Side-chain replacements in an antibody Fv against a WXG100 family protein

The target was a WXG100 family type VII secretion target from Micromonosporaceae, possibly a single domain of it.

Target sequence: MSALIIIDADALNRVAAELKVPAETVRRAIEAFNDTIAGIGKPWGDDKLGKEWAKVYNPGVLSVQEGFDQIVDSLIGLSEDFKTMAKAYLHAEQSNTR

Starting Fv, with the heavy chain (HC) and light chain (LC) each numbered sequentially: VH: QVQLQQPGAELVKPGASVKLSCKASGYTLRGVYIHWVKQRPGRGLEWIGRISMQSELIKYNEKFKSKATLTVDKPSSTAYMQLSSLTSEDSAVYYCARQDIQGGKRDEYWGQGTTLTVSS VL: QAVVTQESALTTSPGETVTLTCRSSTGAVTTGNYANWVQEKPDHLFTGLIGGTSNRVPGVPARFSGSLIGDKAALTITGAQTEDEAIYFCALRLNNQTVFGGGTKLTVL

Co-folded model of the target and the binder:
């Protein structure tokens, strides 16, 4: 008798929950990054050299903030996908027509 | 196409709270922000905050952080904004706007607005 | 306290090209500021035109284009039409916030 590989709805829901752990880790990293940026402020000043540095620095900060936000969204999206698959699997097991 | 439905008007008393709804239709929750915007006559547009429909991550304008609370109901694809401790300064039209953030596009689709009147 | 500044009013004629600008008090506007342009017509009708500096929202006429010009975001209407008479707002992402400009009233004579 060969081994049967079965999609387990409980396993799918467990993976969905586990994906929220790295999502929370990234959310905390966003918070730490934002706190650090706020603490640094604007040490290069408003002279010509400082304005040129800001043209590289400010877009970089925005890019990191947006990238982390999107990583969190993606991890939550995967978690919801696994939950949706678990629901679909259970409905398929339970579907009976009269 | 993309449609956002908001109630047309709300009339409330000072000191009360109100929960404004923004029902989205015909799309996925992935890569979607809902922004909330206040408009008073002659005062332009004020950004209140935004919420990710998928992750529920919120960013507030600090001016509104103690006034507004953003939430979502994912099953109904509905975003909510609760405004607390209402005063006449809160009388305005409030818009929700869906922003698609995939690939940096930021396409925006605006609701028709809810006119909130705070009056004794 | 970032301020986003737009021309308060501009006048153009049908068939002409007009450019509206959007300036930030915090420095040069870049693609990382995700400049958005929205049109307000009478009865609070808001239509998103341009997202993320230059991406035309589906369904928006091709005469509307977004760009960066110098240190500013810009909305260009190539071949303005009488129905383009409206108020145009820009919004910039500035340090975890979205900040609206004061709006430009475009008159098309």
């Amino acid at each position: 008798m060969s081994a049967l590989i079965i999609i387990d709805a409980d396993a799918l829901n467990r993976v969905a929950a586990e994906l929220k752990v790295p999502a929370e880790t990234v959310r905390r990293a966003i918070e730490a990054f934002n706190d650090t940026i706020a603490g640094i402020g604007k040490p290069w000043g408003d002279d010509k050299l400082g304005k040129e540095w800001a043209k590289v620095y400010n877009p970089g900060v925005l890019s990191v903030q947006e990238g982390f936000d999107q990583i969190v969204d993606s991890l939550i999206g995967l978690s919801e996908d696994f939950k949706t698959m678990a629901k679909a699997y259970l409905h398929a097991e339970q579907s009976n027509t009269r | 196409q993309v449609q956002l439905q908001q109630p047309g008007a709300e009339l409330v008393k000072p000191g009360a709270s109100v929960k404004l709804s923004c029902k989205a239709s015909g799309y996925t929750l992935r890569g979607v922000y809902i922004h909330w915007v206040k408009q008073r006559p002659g005062r332009g547009l004020e950004w209140i905050g935004r919420i990710s429909m998928q992750s529920e991550l919120i960013k507030y304008n600090e001016k509104f952080k103690s006034k507004a609370t953003l939430t979502v109901d994912k099953p109904s694809s509905t975003a909510y904004m609760q405004l607390s401790s209402l005063t006449s300064e809160d009388s305005a039209v409030y818009y929700c706007a869906r922003q698609d953030i995939q690939g940096g596009k930021r396409d925006e689709y605006w609701g028709q607005g809810t006119t909130l009147t705070v009056s004794s | 306290q970032a301020v986003v500044t737009q021309e308060s009013a501009l006048t153009t004629s049908p068939g002409e090209t007009v450019t509206l600008t959007c300036r930030s008090s915090t420095g040069a506007v870049t693609t990382g500021n995700y400049a958005n342009w929205v049109q307000e017509k009478p009865d609070h009708l808001f239509t998103g035109l341009i997202g993320g500096t230059s991406n035309r929202v589906p369904g928006v006429p091709a005469r509307f284009s977004g760009s960066l010009i110098g240190d500013k975001a810009a909305l260009t209407i190539t071949g303005a039409q009488t129905e383009d008479e409206a108020i145009y707002f820009c919004a910039l992402r500035l340090n975890n916030q979205t900040v609206f400009g004061g709006g430009t009233k475009l008159t098309v004579l």

Nothing was tested at the bench, so all structures and binding effects here are model predictions.

The first mutant, R to G at position 30 of the HC, was predicted to diminish binding. In the starting design, the initial incumbent, HC R30 in CDR-H1 formed a salt bridge with target D81. With glycine there, the complex could not be placed reliably. Glycine removed the charge and loosened the backbone, and either could have mattered.

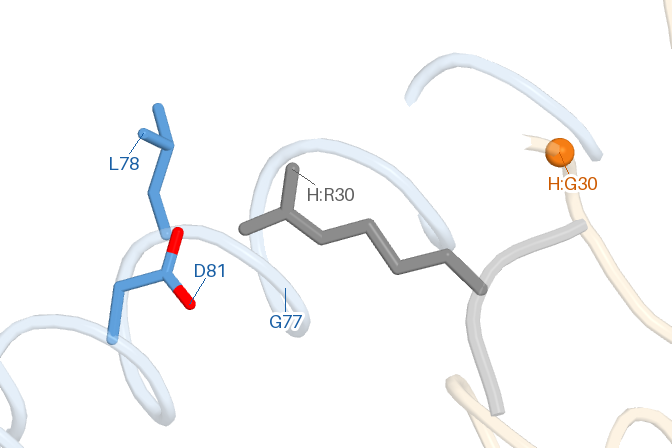
R to G at HC position 30, overlaid on the incumbent's pose near target G77, L78 and D81, with the old side chain gray, the new residue orange and the target blue. Here and below, any dashes link polar atoms that lie close in one sampled model; some don't hold up in repeat predictions, and the text doesn't count them.

The next mutant combined Q to M at position 54 and S to K at 55 in the HC with T to Q at 26 and N to T at 96 in the LC. It was predicted to be deleterious. In CDR-H2, HC Q54 had rested on target G77, while HC S55 had hydrogen-bonded to target D73 and nestled against I76. The LC residues had only grazed the target. No dependable binding mode emerged. Lysine may have been too long for the serine's spot, but no replacement was isolated.

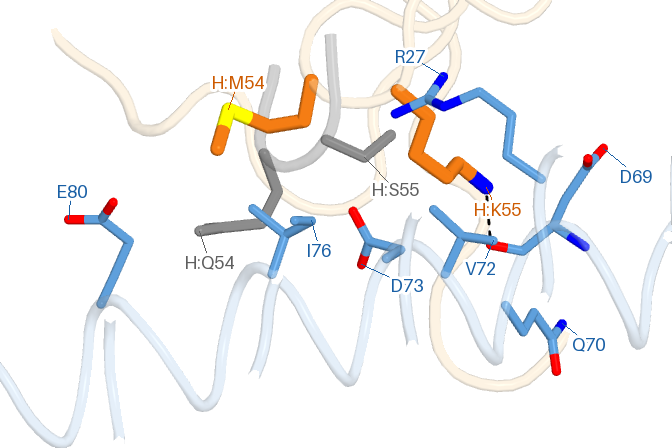
S to K at HC position 55 and Q to M at 54, with target residues including D73 and I76.

R to V at HC position 50, together with G to R at 32, Y to R at 34 and N to H at 96 in the LC, was also predicted to diminish binding. Valine could not keep the salt bridge from HC R50 to target D69, and the LC Y34 ring that had lain against target E66 was gone. The docking became uncertain, so adding arginines near an acidic surface did not appear to compensate.

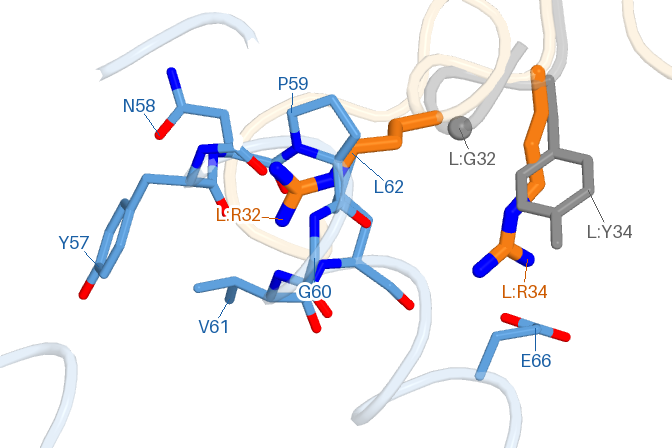
Y to R at LC position 34 and G to R at 32, overlaid on the incumbent's pose near target P59, L62 and E66.

Pairing Q to L at position 54 with R to H at 106, both in the HC, was predicted to be deleterious. HC R106 in CDR-H3 had formed a salt bridge with target E66, and histidine, shorter and mostly uncharged, was a poor substitute in principle. With no trustworthy pose, that effect could not be separated from replacing HC Q54 over target G77.

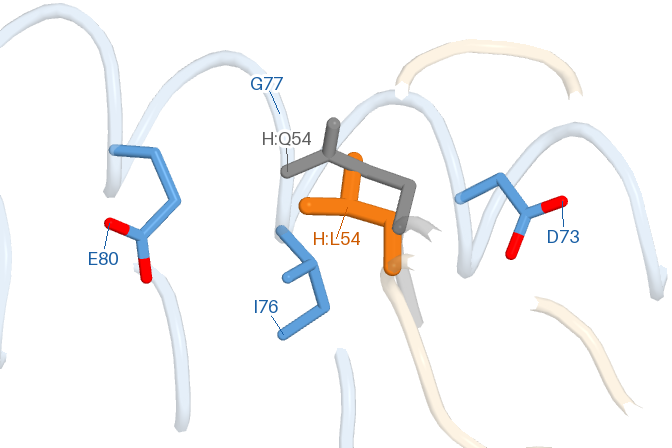
Q to L at HC position 54, with target D73, I76, G77 and E80.

Another mutant carried R to Y at position 30 and Y to L at 33 in the HC, plus T to N at 26 and R to P at 93 in the LC. The set was predicted to diminish binding, and its orientation on the target was unresolved. It removed the arginines paired with target D81 (HC R30) and E66 (LC R93), while the other replaced residues had made only glancing contact. Blame could not be assigned to any one replacement.

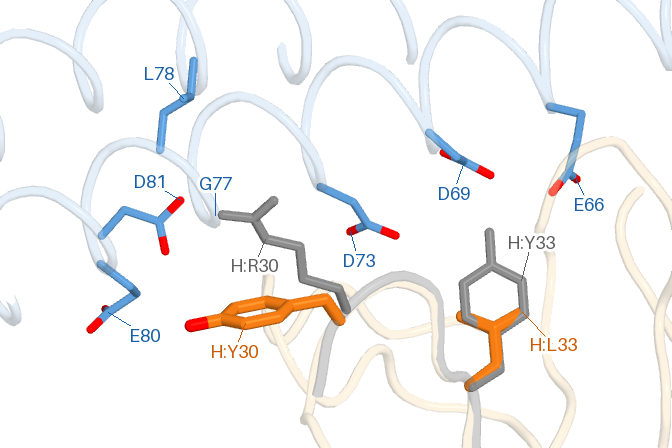
R to Y at HC position 30 and Y to L at 33, overlaid on the incumbent's pose near target D69, D73 and D81.

On its own, N to F at LC position 96 was predicted to be deleterious. This CDR-L3 asparagine had merely brushed target N34 and Q65, yet the mutant had no reliable pose. A bulky ring may have been hard to accommodate among those polar side chains.

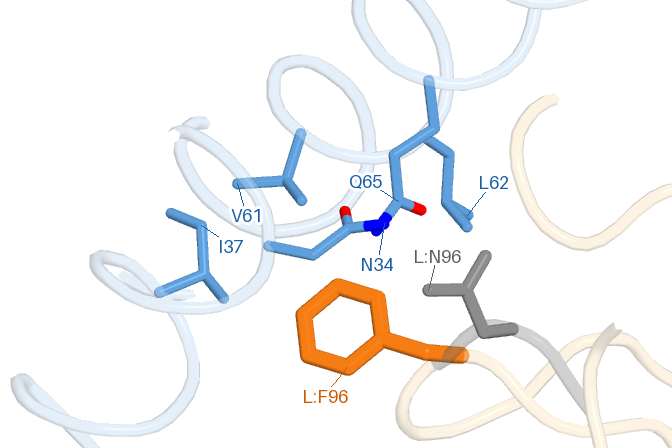
N to F at LC position 96, with target residues including N34, L62 and Q65.

Tyrosines then went in together: R to Y at position 30, S to Y at 55 and L to Y at 57 in the HC, and T to Y at 30 in the LC. This was predicted to diminish binding. The original residues had met target D81, D73, V72 and P59, respectively. No convincing complex formed, perhaps because the rings crowded the surface while displacing charged and polar contacts.

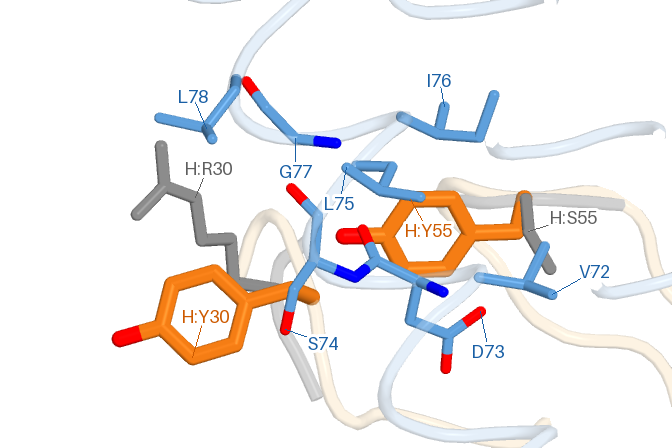
S to Y at HC position 55 and R to Y at 30, overlaid on the incumbent's pose near target D73, I76 and G77.

A mutant with R to K at position 30 and I to M at 101 in the HC, and A to Y at 28 and R to S at 93 in the LC, was predicted to be deleterious. Lysine kept the charge that had faced target D81, but serine dropped the one facing E66, and tyrosine added bulk where LC A28 had sat against target K55. The pose was uncertain, and lysine's own effect remained unknown.

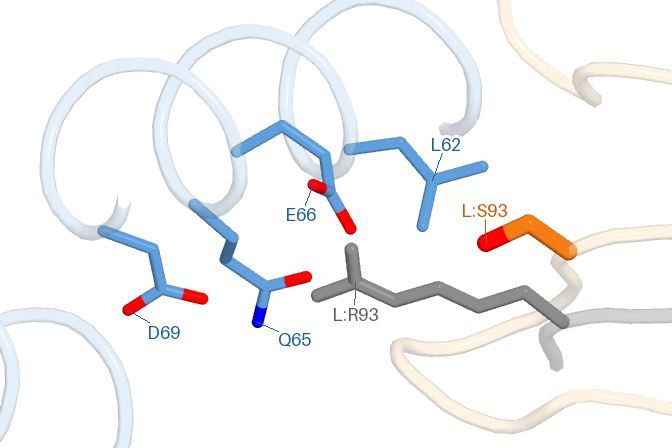
R to S at LC position 93, with target L62, Q65, E66 and D69.

L to F at HC position 29 was predicted to be neutral. Neither side chain made lasting contact with the target, consistent with a residue that usually points inward to support CDR-H1. The incumbent stayed.

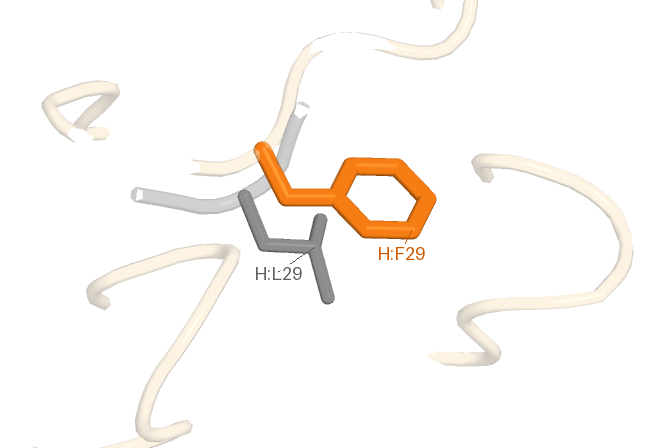
L to F at HC position 29, with no target residue close enough to draw.

A neutral effect was likewise predicted for V to T at LC position 57. This CDR-L2 site stayed clear of the target with either of these similarly shaped residues, and the replacement was not kept.

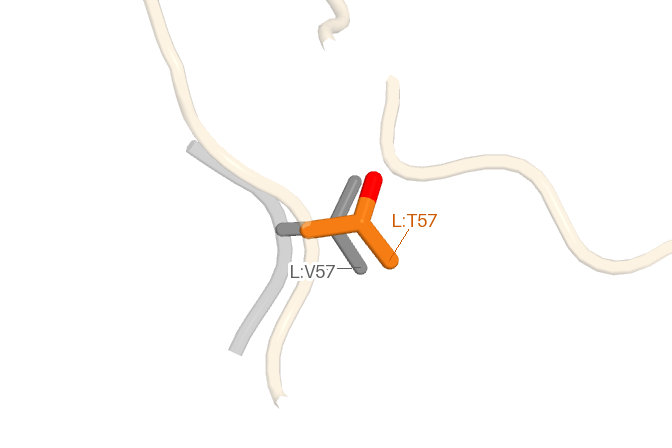
V to T at LC position 57, with no target residue in range.

S to L at HC position 52, combined with R to P at LC position 93, was predicted to boost binding, and this mutant became the incumbent. HC S52 had hydrogen-bonded to target D73, whereas leucine leaned on D69. LC P93 gave up the arginine's salt bridge with target E66 and settled against L62, a natural partner for its nonpolar ring.

The surroundings shifted too. HC Y33 and the HC G31 backbone gained hydrogen bonds to target D69 and D73, respectively, and HC R30 came to rest on target G77. The salt bridge from HC K59 to target D69 disappeared, as did the packing of HC S55 on target I76 and LC T30 on target P59. A better overall fit may have outweighed these losses. Neither replacement could be credited alone, and the same proline had appeared in an unfavorable combination earlier.

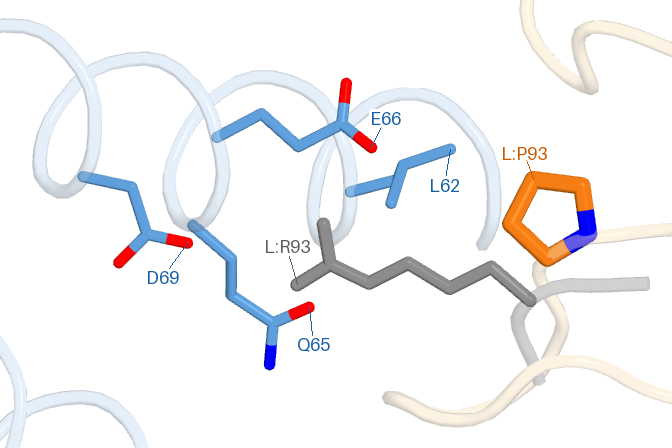
R to P at LC position 93, with target L62, Q65, E66 and D69.

On that background came R to Y at position 30, Y to E at 33 and K to V at 59 in the HC, with P to D at 93 in the LC. They were predicted to diminish binding sharply, and no credible pose remained. HC R30 had held target G77 and D81, HC Y33 had bonded to target D69, and LC P93 had covered target L62. Placing new carboxylates near an already acidic helix plausibly added repulsion.

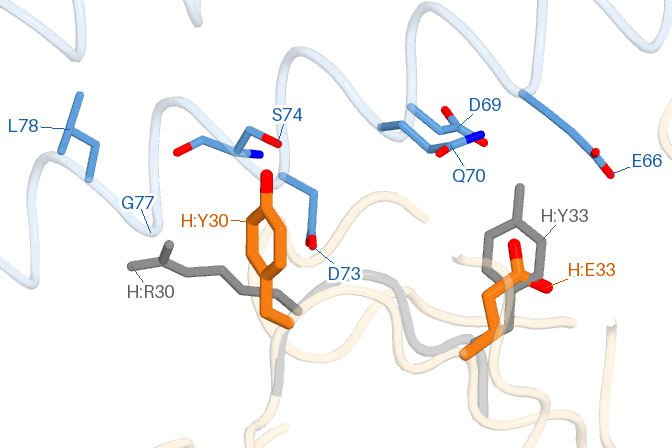
R to Y at HC position 30 and Y to E at 33, overlaid on the incumbent's pose near target D69, D73 and G77.

L to F at position 29, I to M at 34 and D to E at 107 in the HC, along with V to N at 57 in the LC, were predicted to be beneficial and were all carried forward. None of the new side chains touched the target consistently. Elsewhere, HC L52 extended its packing to target D73, and target E80 picked up a hydrogen bond from HC Q54 and a salt bridge from framework HC K74. The effect was presumably indirect, through loop positioning. HC F29 had been neutral alone on the starting background, and the individual contributions here were unknown.

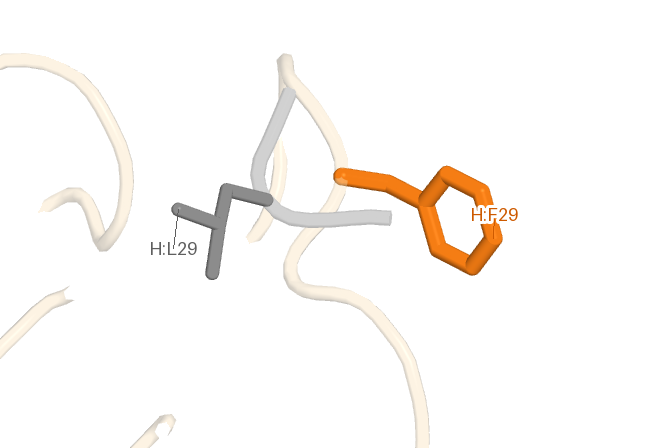
L to F at HC position 29, with no target residue near enough to show.

The single replacement I to T at HC position 58 was predicted to boost binding and gave a new incumbent. Neither residue at this CDR-H2 site engaged the target, so the contacts did not explain the gain.

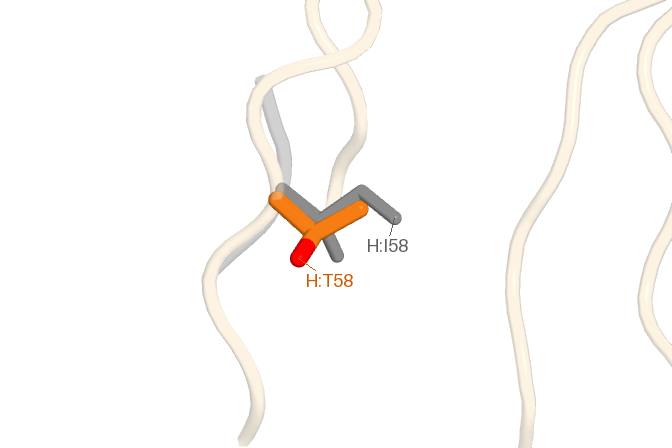
I to T at HC position 58, with no target residue within drawing distance.

L to N at HC position 52 was predicted to be strongly deleterious. Asparagine kept leucine's packing against target D69 and D73 and added hydrogen bonds to both, while HC L57 gained contact with target D69 and V72. However, HC S55 lost its hydrogen bonds and packing with target D73, and HC I101, LC N95 and the rest of the interface offered no new contacts. The asparagine may have competed with the serine for that aspartate, so its new bonds came at a neighbor's expense.

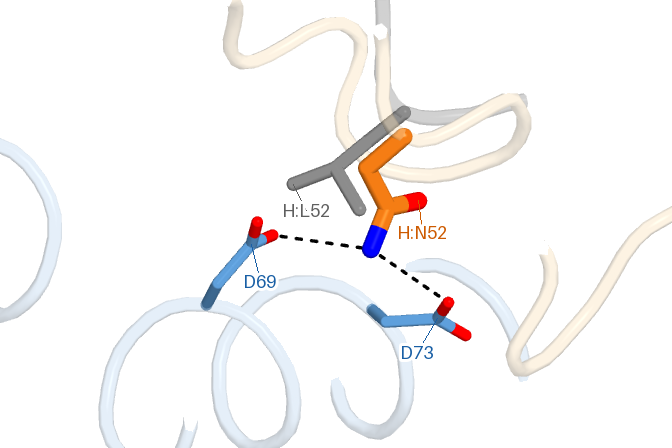
L to N at HC position 52, with target D69 and D73.

A large loss of binding was predicted for S to Y at position 55 and L to W at 57 in the HC, with A to Q at 28 and G to L at 32 in the LC. In the incumbent, HC S55 was tucked against target V72, D73 and I76 and hydrogen-bonded to R27 and D73, while LC A28 lay on target K55. The mutant could not be docked with confidence. Every replacement added bulk, which suggested crowding.

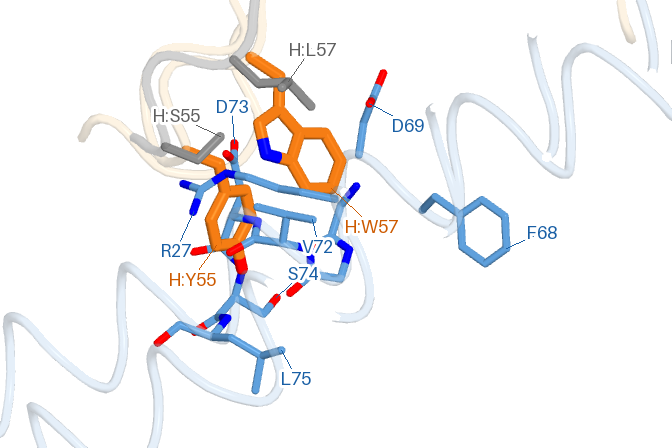
S to Y at HC position 55 and L to W at 57, overlaid on the incumbent's pose near target R27, V72 and D73.

S to Y at HC position 55, this time with N to L at 33, Y to K at 34 and P to M at 93 in the LC, was predicted to be highly deleterious. Besides replacing the closely fitted serine, it changed LC Y34 and P93, both of which had pressed on target L62. The binding mode was undefined, possibly because both chains' footholds were disturbed at once.

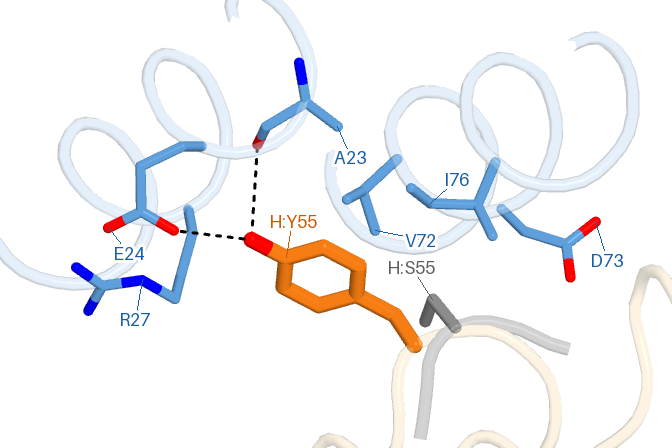
S to Y at HC position 55, with target residues including R27, V72, D73 and I76.

N to F at position 33 and P to E at 93, both in the LC, were predicted to diminish binding greatly. Phenylalanine packed against target P59, which asparagine had only skimmed, glutamate still touched target L62, and HC L57 gained contact with target V72. But LC N95 and N96 lost their hydrogen bonds to target Q65 and D69, respectively, and HC I101 left target Q70. Exchanging a rigid proline for an acid may have reshaped CDR-L3, although the phenylalanine could also have contributed.

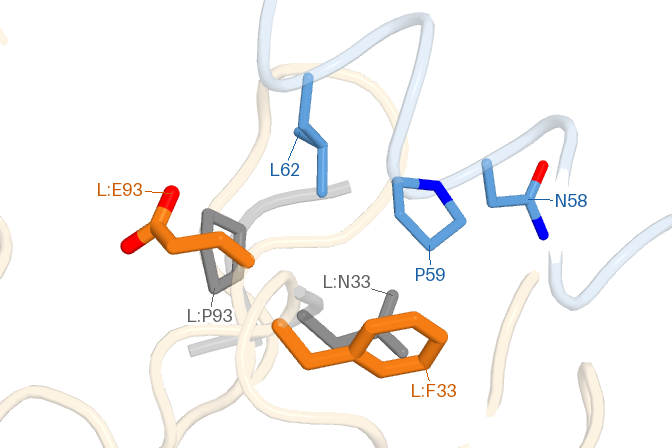
P to E at LC position 93 and N to F at 33, with target N58, P59 and L62.

The best design overall was the incumbent that acquired HC T58. It also carried HC F29, M34, L52 and E107, and LC N57 and P93. It was predicted to bind far better than the start, with moderate confidence in the modelled interface.

Final Fv: VH: QVQLQQPGAELVKPGASVKLSCKASGYTFRGVYMHWVKQRPGRGLEWIGRILMQSELTKYNEKFKSKATLTVDKPSSTAYMQLSSLTSEDSAVYYCARQDIQGGKREEYWGQGTTLTVSS VL: QAVVTQESALTTSPGETVTLTCRSSTGAVTTGNYANWVQEKPDHLFTGLIGGTSNRNPGVPARFSGSLIGDKAALTITGAQTEDEAIYFCALPLNNQTVFGGGTKLTVL

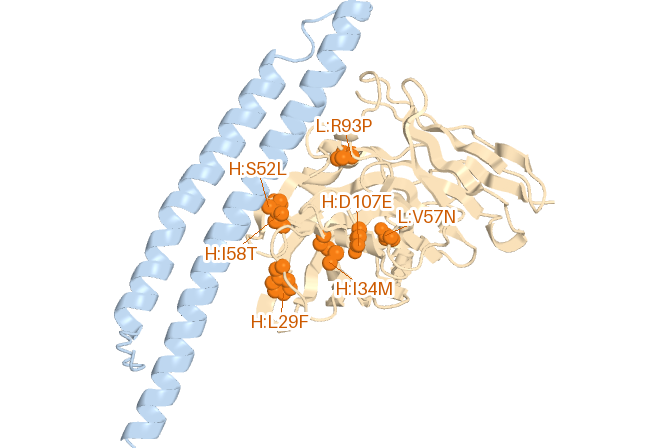
The final complex, with the target pale blue, the binder pale orange and side chains differing from the start as orange spheres.

The predictions favored a binder that met the target's acidic helical face with positive charges and hydrogen-bond donors. HC R30 paired with target D81, HC K74 with E80, HC R50 with D69 and HC R106 with E66, though only HC R30 was probed alone. HC Y33 also bonded to target D69. Around target D73, the preferred arrangement was a nonpolar HC L52 beside a small, polar HC S55, with the HC G31 backbone adding a bond.

On the LC side, the predictions favored the rings of Y34 and P93 against target L62, small residues at positions 28 and 30 against target K55, and asparagines at 95 and 96 reaching target Q65 and, for the latter, D69. Replacements away from the interface, such as HC T58, could also help.

The single replacements to avoid were glycine at HC 30, asparagine at HC 52 and phenylalanine at LC 96. Large side chains at HC 55 and acids at HC 33 or LC 93 also looked unfavorable, but they were tried only in combinations.